Binding a helical patch on a DUF2247 family protein

The surface in question is a patch of helices and connecting loops on a DUF2247 family protein from Gammaproteobacteria. Its middle is greasy, lined with leucines and alanines, while asparagines and acidic glutamates sit around that core. The binder is a minibinder of 86 residues that covers the patch with two helices and the loop between them. Every structure and every outcome here is computed, not measured, so whether any of these designs really binds is unknown.

Target sequence: MTPIEILRKLDLLCWSVIFFGFRKGWVSRKDLSGYALYLLNNGSNDEGVALIASAENLEDEELLSLISSQIETVDDALDIEKWRLANLIQISELNANEQMKVNRLQEVYANFGYPEDMASCSIYSQDKVDPLVAMMEVIAQLRVKLDRQINSSQGSQNVSEH
Starting binder sequence: SEEKKKRKAFKKKLRELLKSITPEELKSKKARNIAGFISTLLEEAEKKDKAEDGDGDEPPEIDEKNLDNYLRVAERLLRRFRKSLQ

Predicted starting complex, target first:
Amino acid sequence: MTPIEILRKLDLLCWSVIFFGFRKGWVSRKDLSGYALYLLNNGSNDEGVALIASAENLEDEELLSLISSQIETVDDALDIEKWRLANLIQISELNANEQMKVNRLQEVYANFGYPEDMASCSIYSQDKVDPLVAMMEVIAQLRVKLDRQINSSQGSQNVSEH
Amino acid sequence: SEEKKKRKAFKKKLRELLKSITPEELKSKKARNIAGFISTLLEEAEKKDKAEDGDGDEPPEIDEKNLDNYLRVAERLLRRFRKSLQ
């Protein structure tokens, strides 16, 4: 599964996450169309969402404008954490040997700016923890954190649970 | 099946909507985008037909329970576009 497919499966997608990923090249036009159709399928009658469903017929600048207009709140730190989690889960699900997973893990560590909670994922770590074991601990912590925040957002207004 | 009959009627209504869009209206980018949405819905219904025949490799995104909602959104988009021309 791709990282965006993992986010969709975990119910972690929102327009802010989509906008961040689209600017990074992580979200395809088919992904945009699929998410828009999913929202229409779940009761949306928003005209902007309907137009995004035709993403393959739109220019990038128009798509960015339409997606941006759907965003109610922006939390770049939260969006980055969602994408990082999806990349780590993808590694854990790869049908690959451990060295290939470790190499991919180092790329994710660097690409997301050497986050402090991944220090034991580094092959240069001095704490003698297996990088893939450390990765699984990071995944578990991120899932708890993000699941709490998502439940809070879906169930209540103005509730923060960091 | 009953779902297949509903999907056939849905596709027919979408094709009628698409044909109703004039070449003059298609000079507008907004009308072209609406036509794109209608065409996307038709393509998704075709994926569903192929999936039932075991011939498609892409899963459809549409839900048969929401065909009326998709159609209402398409009709509203066109109606509001045409009203804005007056």
């Amino acid at each position: 599964m791709t990282p965006i497919e993992i986010l969709r499966k975990l119910d972690l997608l929102c327009w802010s996450v989509i906008f961040f990923g689209f600017r990074k090249g992580w979200v395809s036009r088919k992904d945009l169309s699929g998410y828009a159709l999913y929202l229409l399928n779940n009761g949306s009658n928003d005209e902007g969402v309907a137009l995004i469903a035709s993403a393959e017929n739109l220019e990038d600048e128009e798509l960015l404008s339409l997606i941006s207009s759907q965003i109610e709140t922006v939390d770049d730190a939260l969006d980055i954490e969602k994408w990082r989690l999806a990349n780590l889960i993808q590694i854990s699900e790869l049908n690959a040997n451990e060295q290939m997973k470790v190499n991919r893990l180092q790329e994710v560590y660097a690409n997301f700016g050497y986050p402090e909670d991944m220090a034991s994922c580094s092959i240069y770590s001095q704490d003698k923890v297996d990088p893939l074991v450390a990765m699984m601990e990071v995944i578990a912590q991120l899932r708890v954190k993000l699941d709490r925040q998502i439940n809070s957002s879906q169930g209540s207004q103005n509730v923060s649970e960091h | 099946s009953e779902e297949k009959k509903k999907r056939k009627a849905f596709k027919k209504k979408l094709r009628e909507l698409l044909k109703s869009i004039t070449p003059e209206e298609l000079k507008s980018k907004k009308a072209r985008n609406i036509a794109g949405f209608i065409s996307t819905l038709l393509e998704e219904a075709e994926k569903k037909d192929k999936a039932e025949d075991g011939d498609g490799d892409e899963p459809p995104e549409i839900d048969e329970k929401n065909l009326d909602n998709y159609l209402r959104v398409a009709e509203r988009l066109l109606r509001r576009f045409r009203k804005s021309l007056q």

In the starting model, helix 3 of the binder lays F37 on the target's L40, A50 and A53, with N33 near the target's L58 and E62. The loop brings E61 and D63 to the target's L37 and N41. Helix 4 adds N66, N69 and Y70 around the target's N41, then R76, L77 and R80 around its E47. Each trial below changes the running best, which at first is this starting design.

1. Would the binder bind better or worse after R to F at position 80? Worse, by prediction, so the starting design stays the running best. R80, on helix 4, packs against the target's E47 and forms a salt bridge with it. F80 still packs there but has no charge to offer, and an acidic residue probably misses its polar partner.

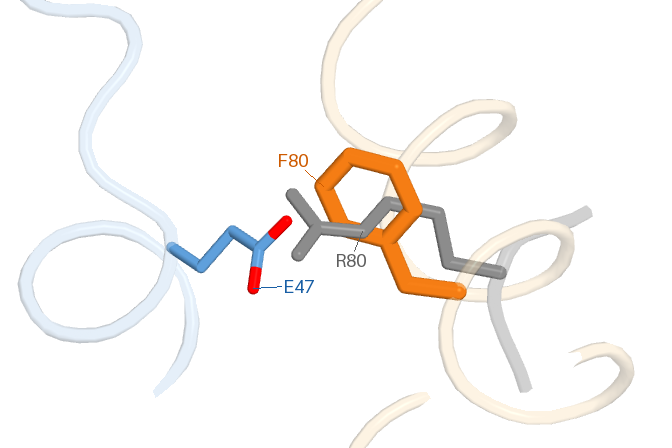
R80F in close-up, with the old side chain in gray, the new one in orange and the target's E47 in blue. Here and below, any dashes link polar atoms that lie close in one sampled model; some don't hold up in repeat predictions, and the text doesn't count them.

2. What's the likely effect of F to S at position 37, L to Y at 77 and R to Q at 80, made together? Likely a large loss in binding, and the running best is unchanged. F37 packs on the target's L40, A50 and A53, while L77 and R80 both touch its E47. With the three substitutions the model finds no placement it trusts, so there are no new contacts to compare. Small, polar serine is a poor match for the greasy pocket, but the trial can't separate the three.

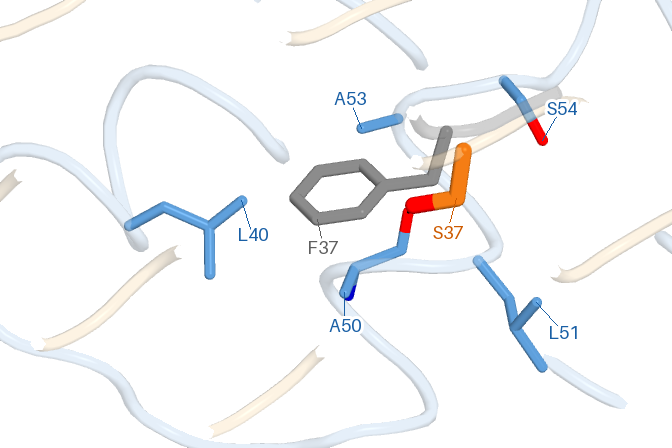
F37S in close-up, with the target's L40, A50, L51, A53 and S54.

3. Does N to D at position 33 make this a weaker binder of the target? Yes, a weaker one by prediction, and it is not carried forward. N33, on helix 3, packs on the target's L58 and hydrogen-bonds to its E62. D33 keeps the leucine contact but places a negative charge close to the negative E62, and that repulsion is the likely cost.

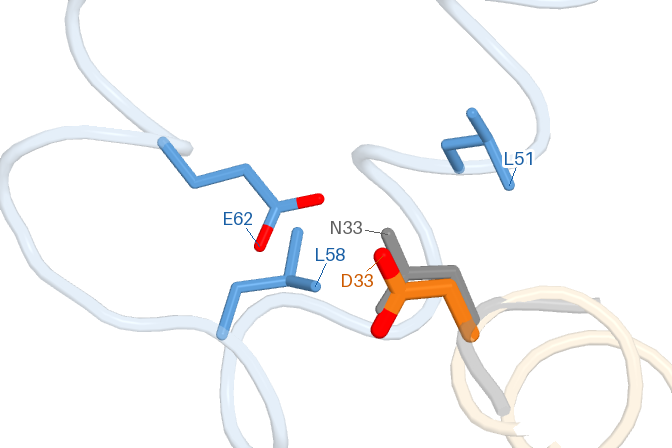
N33D in close-up, with the target's L51, L58 and E62.

4. Tell me plainly whether R to L at position 80 helps or harms the binder's binding. It harms it, the prediction says, and the running best stays put. The arginine's salt bridge to the target's E47 goes, and L80 has only slight contact with that residue. A greasy side chain offers an acid little, which is probably the reason.

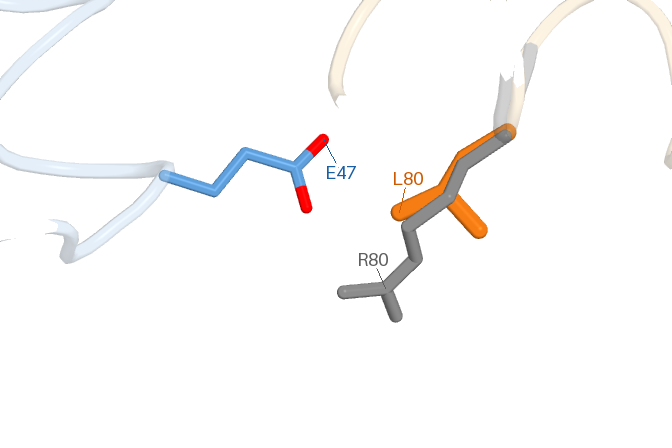
R80L in close-up, with the target's E47.

5. Do N to L at position 69, R to Y at 76 and L to A at 77 together reduce binding to the target? Yes, greatly, in the prediction, and the running best remains the starting design. N69 hydrogen-bonds to the target's backbone at L40 and S44, R76 bonds to the backbone of N45 and pairs with E47, and L77 packs on E47. The changed helix 4 has no reliable modelled position. Polar groups and greasy bulk are both lost, so the blame can't be divided.

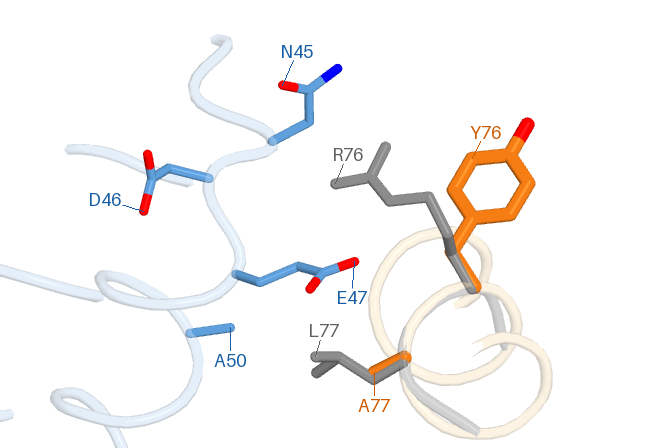
R76Y and L77A in close-up, laid onto the earlier design's pose, with the target's N45, D46, E47 and A50.

6. Is the interaction with the target likely to be reinforced by N to S at position 66? Yes, likely reinforced, and this design becomes the running best. N66, at helix 4, packs on the target's N41 and hydrogen-bonds to its backbone. The smaller S66 keeps the hydrogen bond but not the packing. Elsewhere, the binder's E61 loses a salt bridge to the target's R8, and Y70 no longer packs on N41. The contacts alone don't explain the gain.

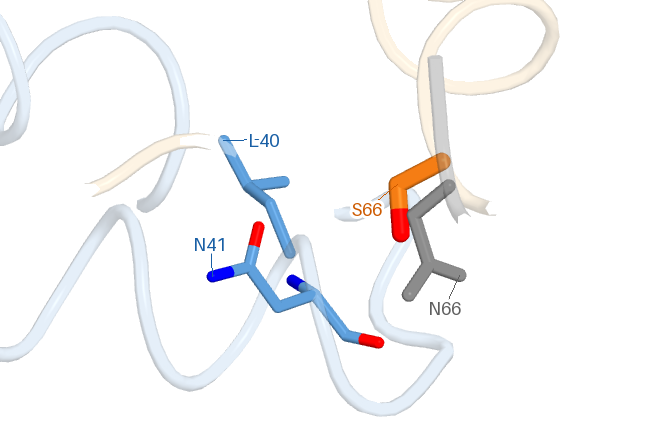
N66S in close-up, with the target's L40 and N41.

7. Would the binder bind better or worse after E to L at position 61? Better, by prediction, and the substitution joins the running best. In the loop, E61 packs on the target's G34 and L37, and its backbone hydrogen-bonds to N41. L61 keeps the backbone bond and the contact with L37. A greasy side chain probably suits that leucine better than a charged one.

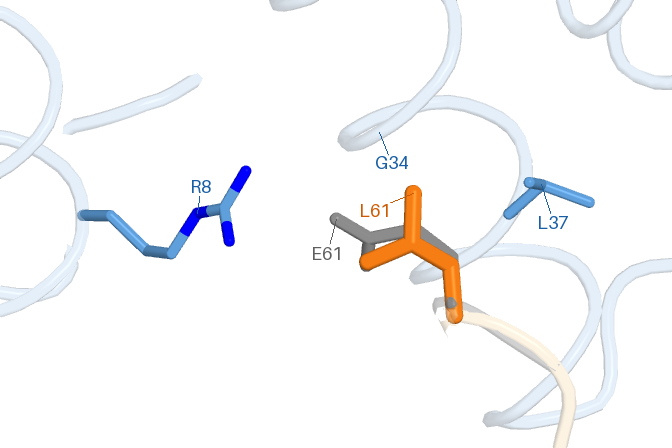
E61L in close-up, with the target's R8, G34 and L37.

8. What's the likely effect of N to K at position 33, T to V at 40 and Y to F at 70, made together? Likely a gain in binding, and all three are carried into the running best. K33 forms a salt bridge with the target's E62 and packs on L51 and L58. V40 packs on the target's S54, where T40 made only slight contact. F70 gives up a hydrogen bond to N41 but packs on L37, L40 and N41. Opposite charges at E62 may well contribute, though the trial doesn't isolate any one change.

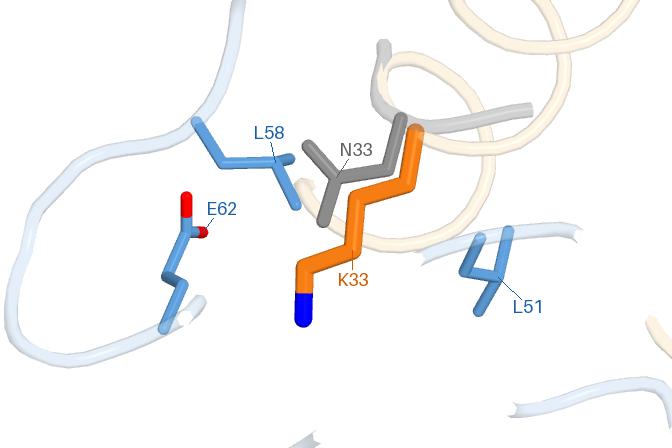
N33K in close-up, with the target's L51, L58 and E62.

9. Does D to E at position 63 make this a weaker binder of the target? Not weaker, just equivalent in the prediction, so the running best is kept. D63, in the loop, packs on the target's N41 and bonds to it through its own backbone. E63 does both as well. Since the hydrogen bond doesn't come from the side chain, a slightly longer acid probably changes little.

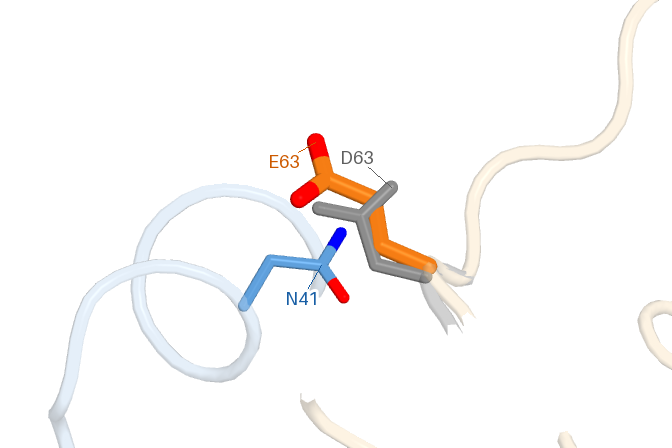
D63E in close-up, with the target's N41.

10. Tell me plainly whether K to E at position 30 helps or harms the binder's binding. Neither, really, by prediction, and the running best stands. K30, on helix 3, packs on the target's L51, and E30 scarcely reaches it. The binder's K33 also loses its packing on L51 and E62. Position 30 probably adds little, since reversing its charge leaves the outcome level.

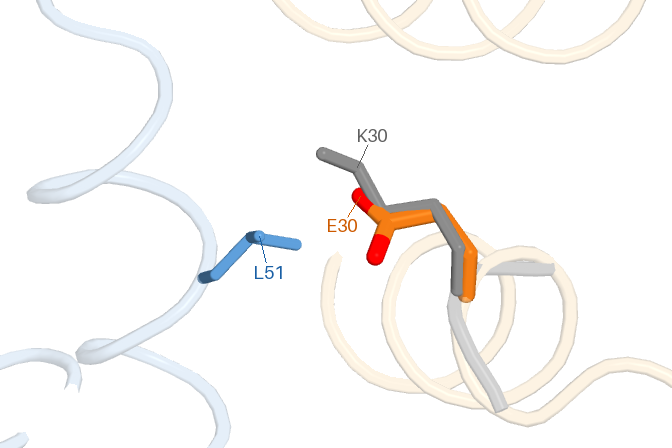
K30E in close-up, with the target's L51.

11. Do V to P at position 40, R to M at 76 and L to M at 77 together reduce binding to the target? Yes, the prediction says they do, and none is kept. P40 loses the packing on the target's S54. M76 still packs on E47 but lacks the salt bridge and the bond to N45's backbone, while M77 keeps its contacts and adds A50. Proline fits poorly inside a helix and methionine can't pair with an acid; either could matter, and the trial can't say which.

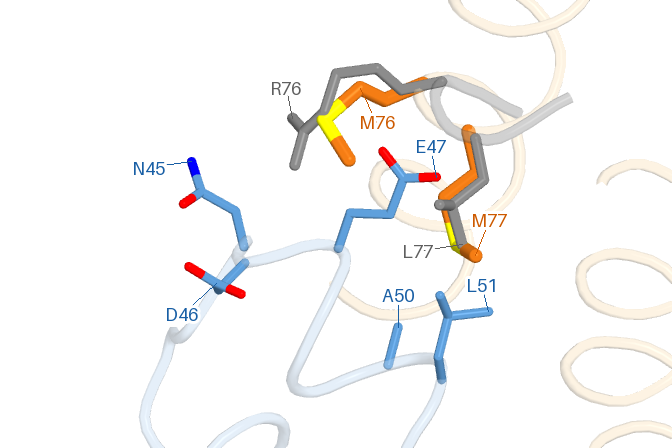
R76M and L77M in close-up, with the target's N45, D46, E47, A50 and L51.

12. Is the interaction with the target likely to be reinforced by L to F at position 61? No, likely undermined, so L61 stays in the running best. F61 keeps the contact with the target's L37 and the backbone bond to N41, and even adds G34. The contacts give no clear reason; the larger ring may simply be too bulky here.

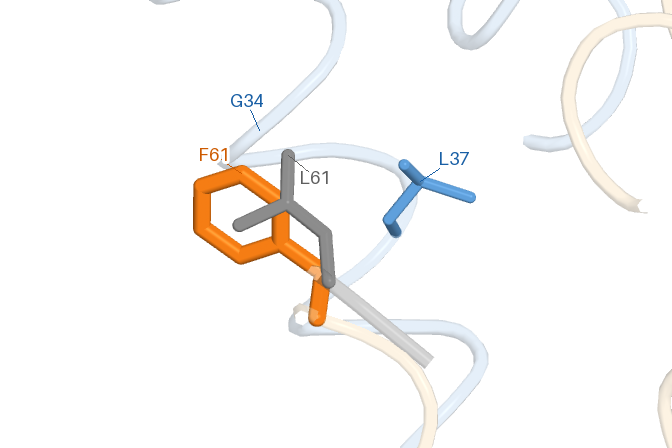
L61F in close-up, with the target's G34 and L37.

13. Would the binder bind better or worse after D to M at position 63? Neither; it should be similar, and the running best is unchanged. M63 still packs on the target's N41 and keeps the hydrogen bond made by its own backbone. The side chain's charge is evidently not needed in the model, probably because the backbone does the bonding.

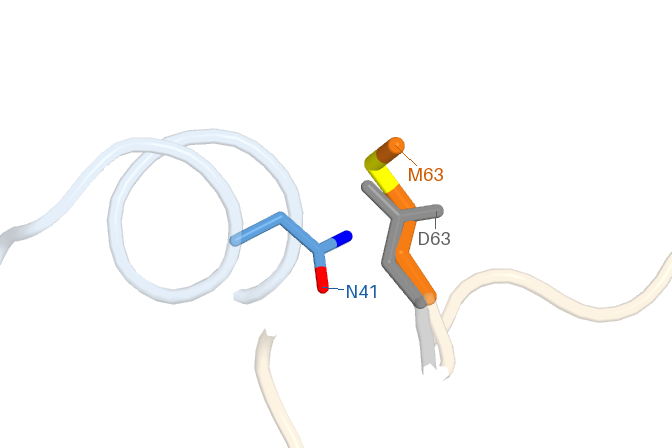
D63M in close-up, with the target's N41.

14. What's the likely effect of F to K at position 37? Likely a large loss in binding, and the substitution is dropped. F37 packs on the target's L40, A50 and A53. With K37 the model offers no dependable pose, so its contacts can't be read. A charged side chain is probably costly against such a greasy surface.

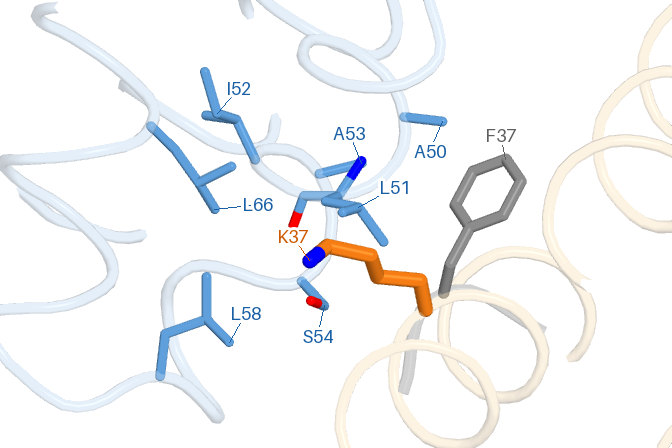
F37K in close-up, laid onto the earlier design's pose, with the target's A50, L51, I52, A53, S54, L58 and L66.

15. Does E to R at position 44 make this a weaker binder of the target? Yes, weaker by prediction, and the running best keeps E44. This helix 3 residue packs on the target's L37, and R44 does too. The binder's K30 and L77 lose their packing on the target's L51, but nothing in the contacts shows why the swap would cause that.

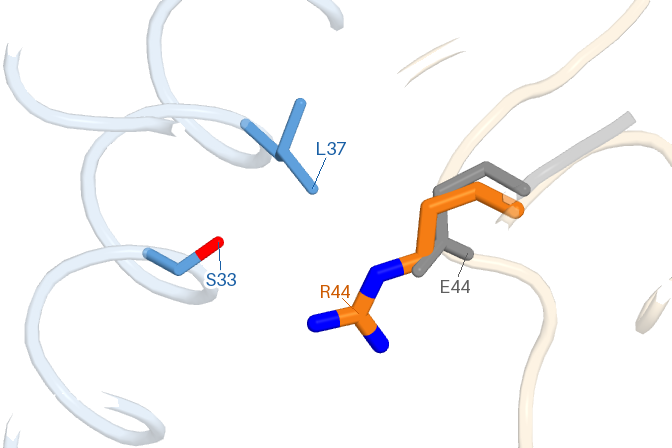
E44R in close-up, with the target's S33 and L37.

16. Tell me plainly whether K to E at position 30, D to E at 63 and R to Q at 76 together help or harm the binder's binding. Neither, in the prediction, and the running best stands. E30 has little contact with the target's L51, and E63 keeps D63's contacts with N41. Q76 loses the salt bridge but hydrogen-bonds to E47, so a neutral polar side chain may be enough there.

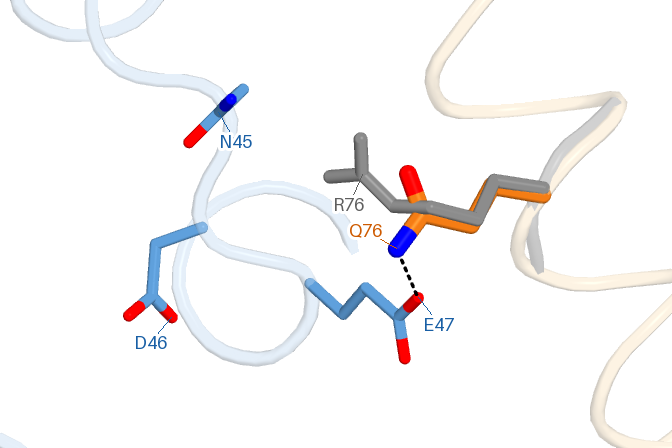
R76Q in close-up, with the target's N45, D46 and E47.

17. Do K to E at position 30, R to Q at 76 and R to H at 80 together reduce binding to the target? No, predicted binding holds, though the running best isn't replaced. E30 and Q76 make only slight contact with the target, while H80 swaps R80's salt bridge to E47 for a hydrogen bond. Keeping one polar partner for that acid may be what matters.

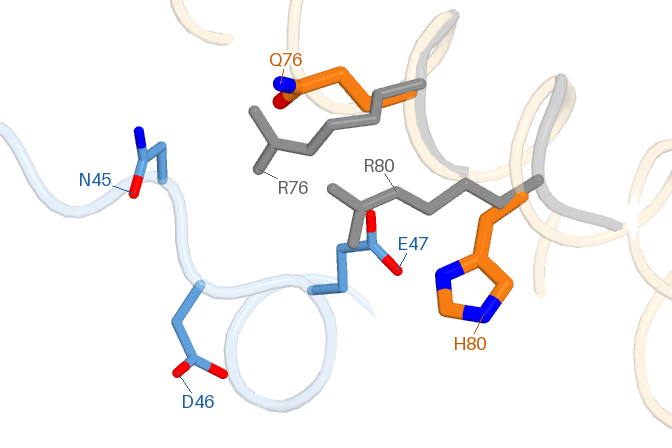
R76Q and R80H in close-up, with the target's N45, D46 and E47.

18. Is the interaction with the target likely to be reinforced by L to F at position 77? No, likely undermined, and badly, so L77 stays. L77, on helix 4, packs on the target's E47 and L51. F77 touches both and A50 as well, so the contacts don't account for the loss. The ring's extra bulk is a possible cause.

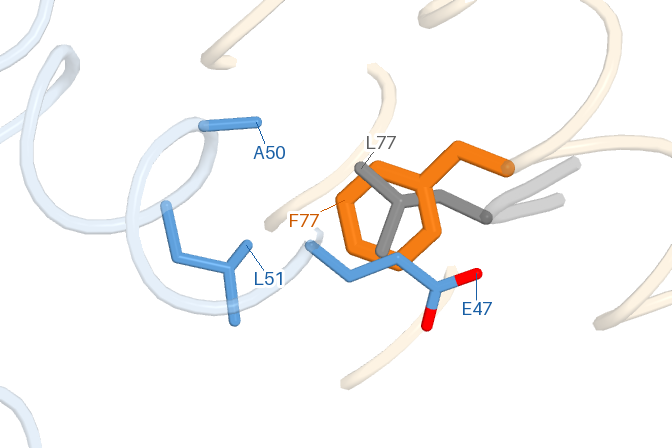
L77F in close-up, with the target's E47, A50 and L51.

The overall best is the design from trial 8, which carries N33K, T40V, E61L, N66S and Y70F and is predicted to bind far better than the start.

Final binder sequence: SEEKKKRKAFKKKLRELLKSITPEELKSKKARKIAGFISVLLEEAEKKDKAEDGDGDEPPLIDEKSLDNFLRVAERLLRRFRKSLQ

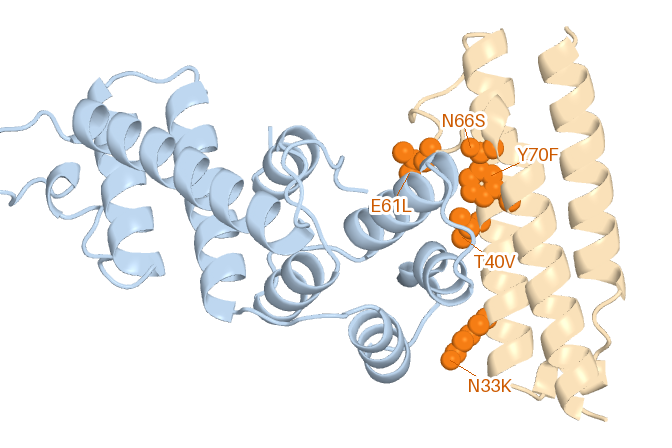
The whole final complex, with the target in pale blue, the binder in pale orange and the side chains that differ from the start as orange spheres.

What does this target want from a binder? The predictions favor a large aromatic at position 37, over the target's L40, A50 and A53; serine, in a group, and lysine, alone, both fared far worse. Position 77 favors leucine: phenylalanine alone was far worse, and the other replacements failed only in company. Position 61 favors a greasy side chain of leucine's size over glutamate or phenylalanine.

Charge matters at the edges. Near the target's E62, avoid an acid at position 33; lysine looks suitable, though it arrived with two other changes. Facing E47, position 80 favors a polar partner such as arginine, and greasy replacements there did worse. Glutamine at 76 and histidine at 80 were tolerated in groups. Serine suits position 66, and E44 is best left alone, though the contacts explain neither. Phenylalanine at 70 and valine at 40 came in a winning group, so their own shares are unknown. Positions 30 and 63 look forgiving, which leaves them free for other needs.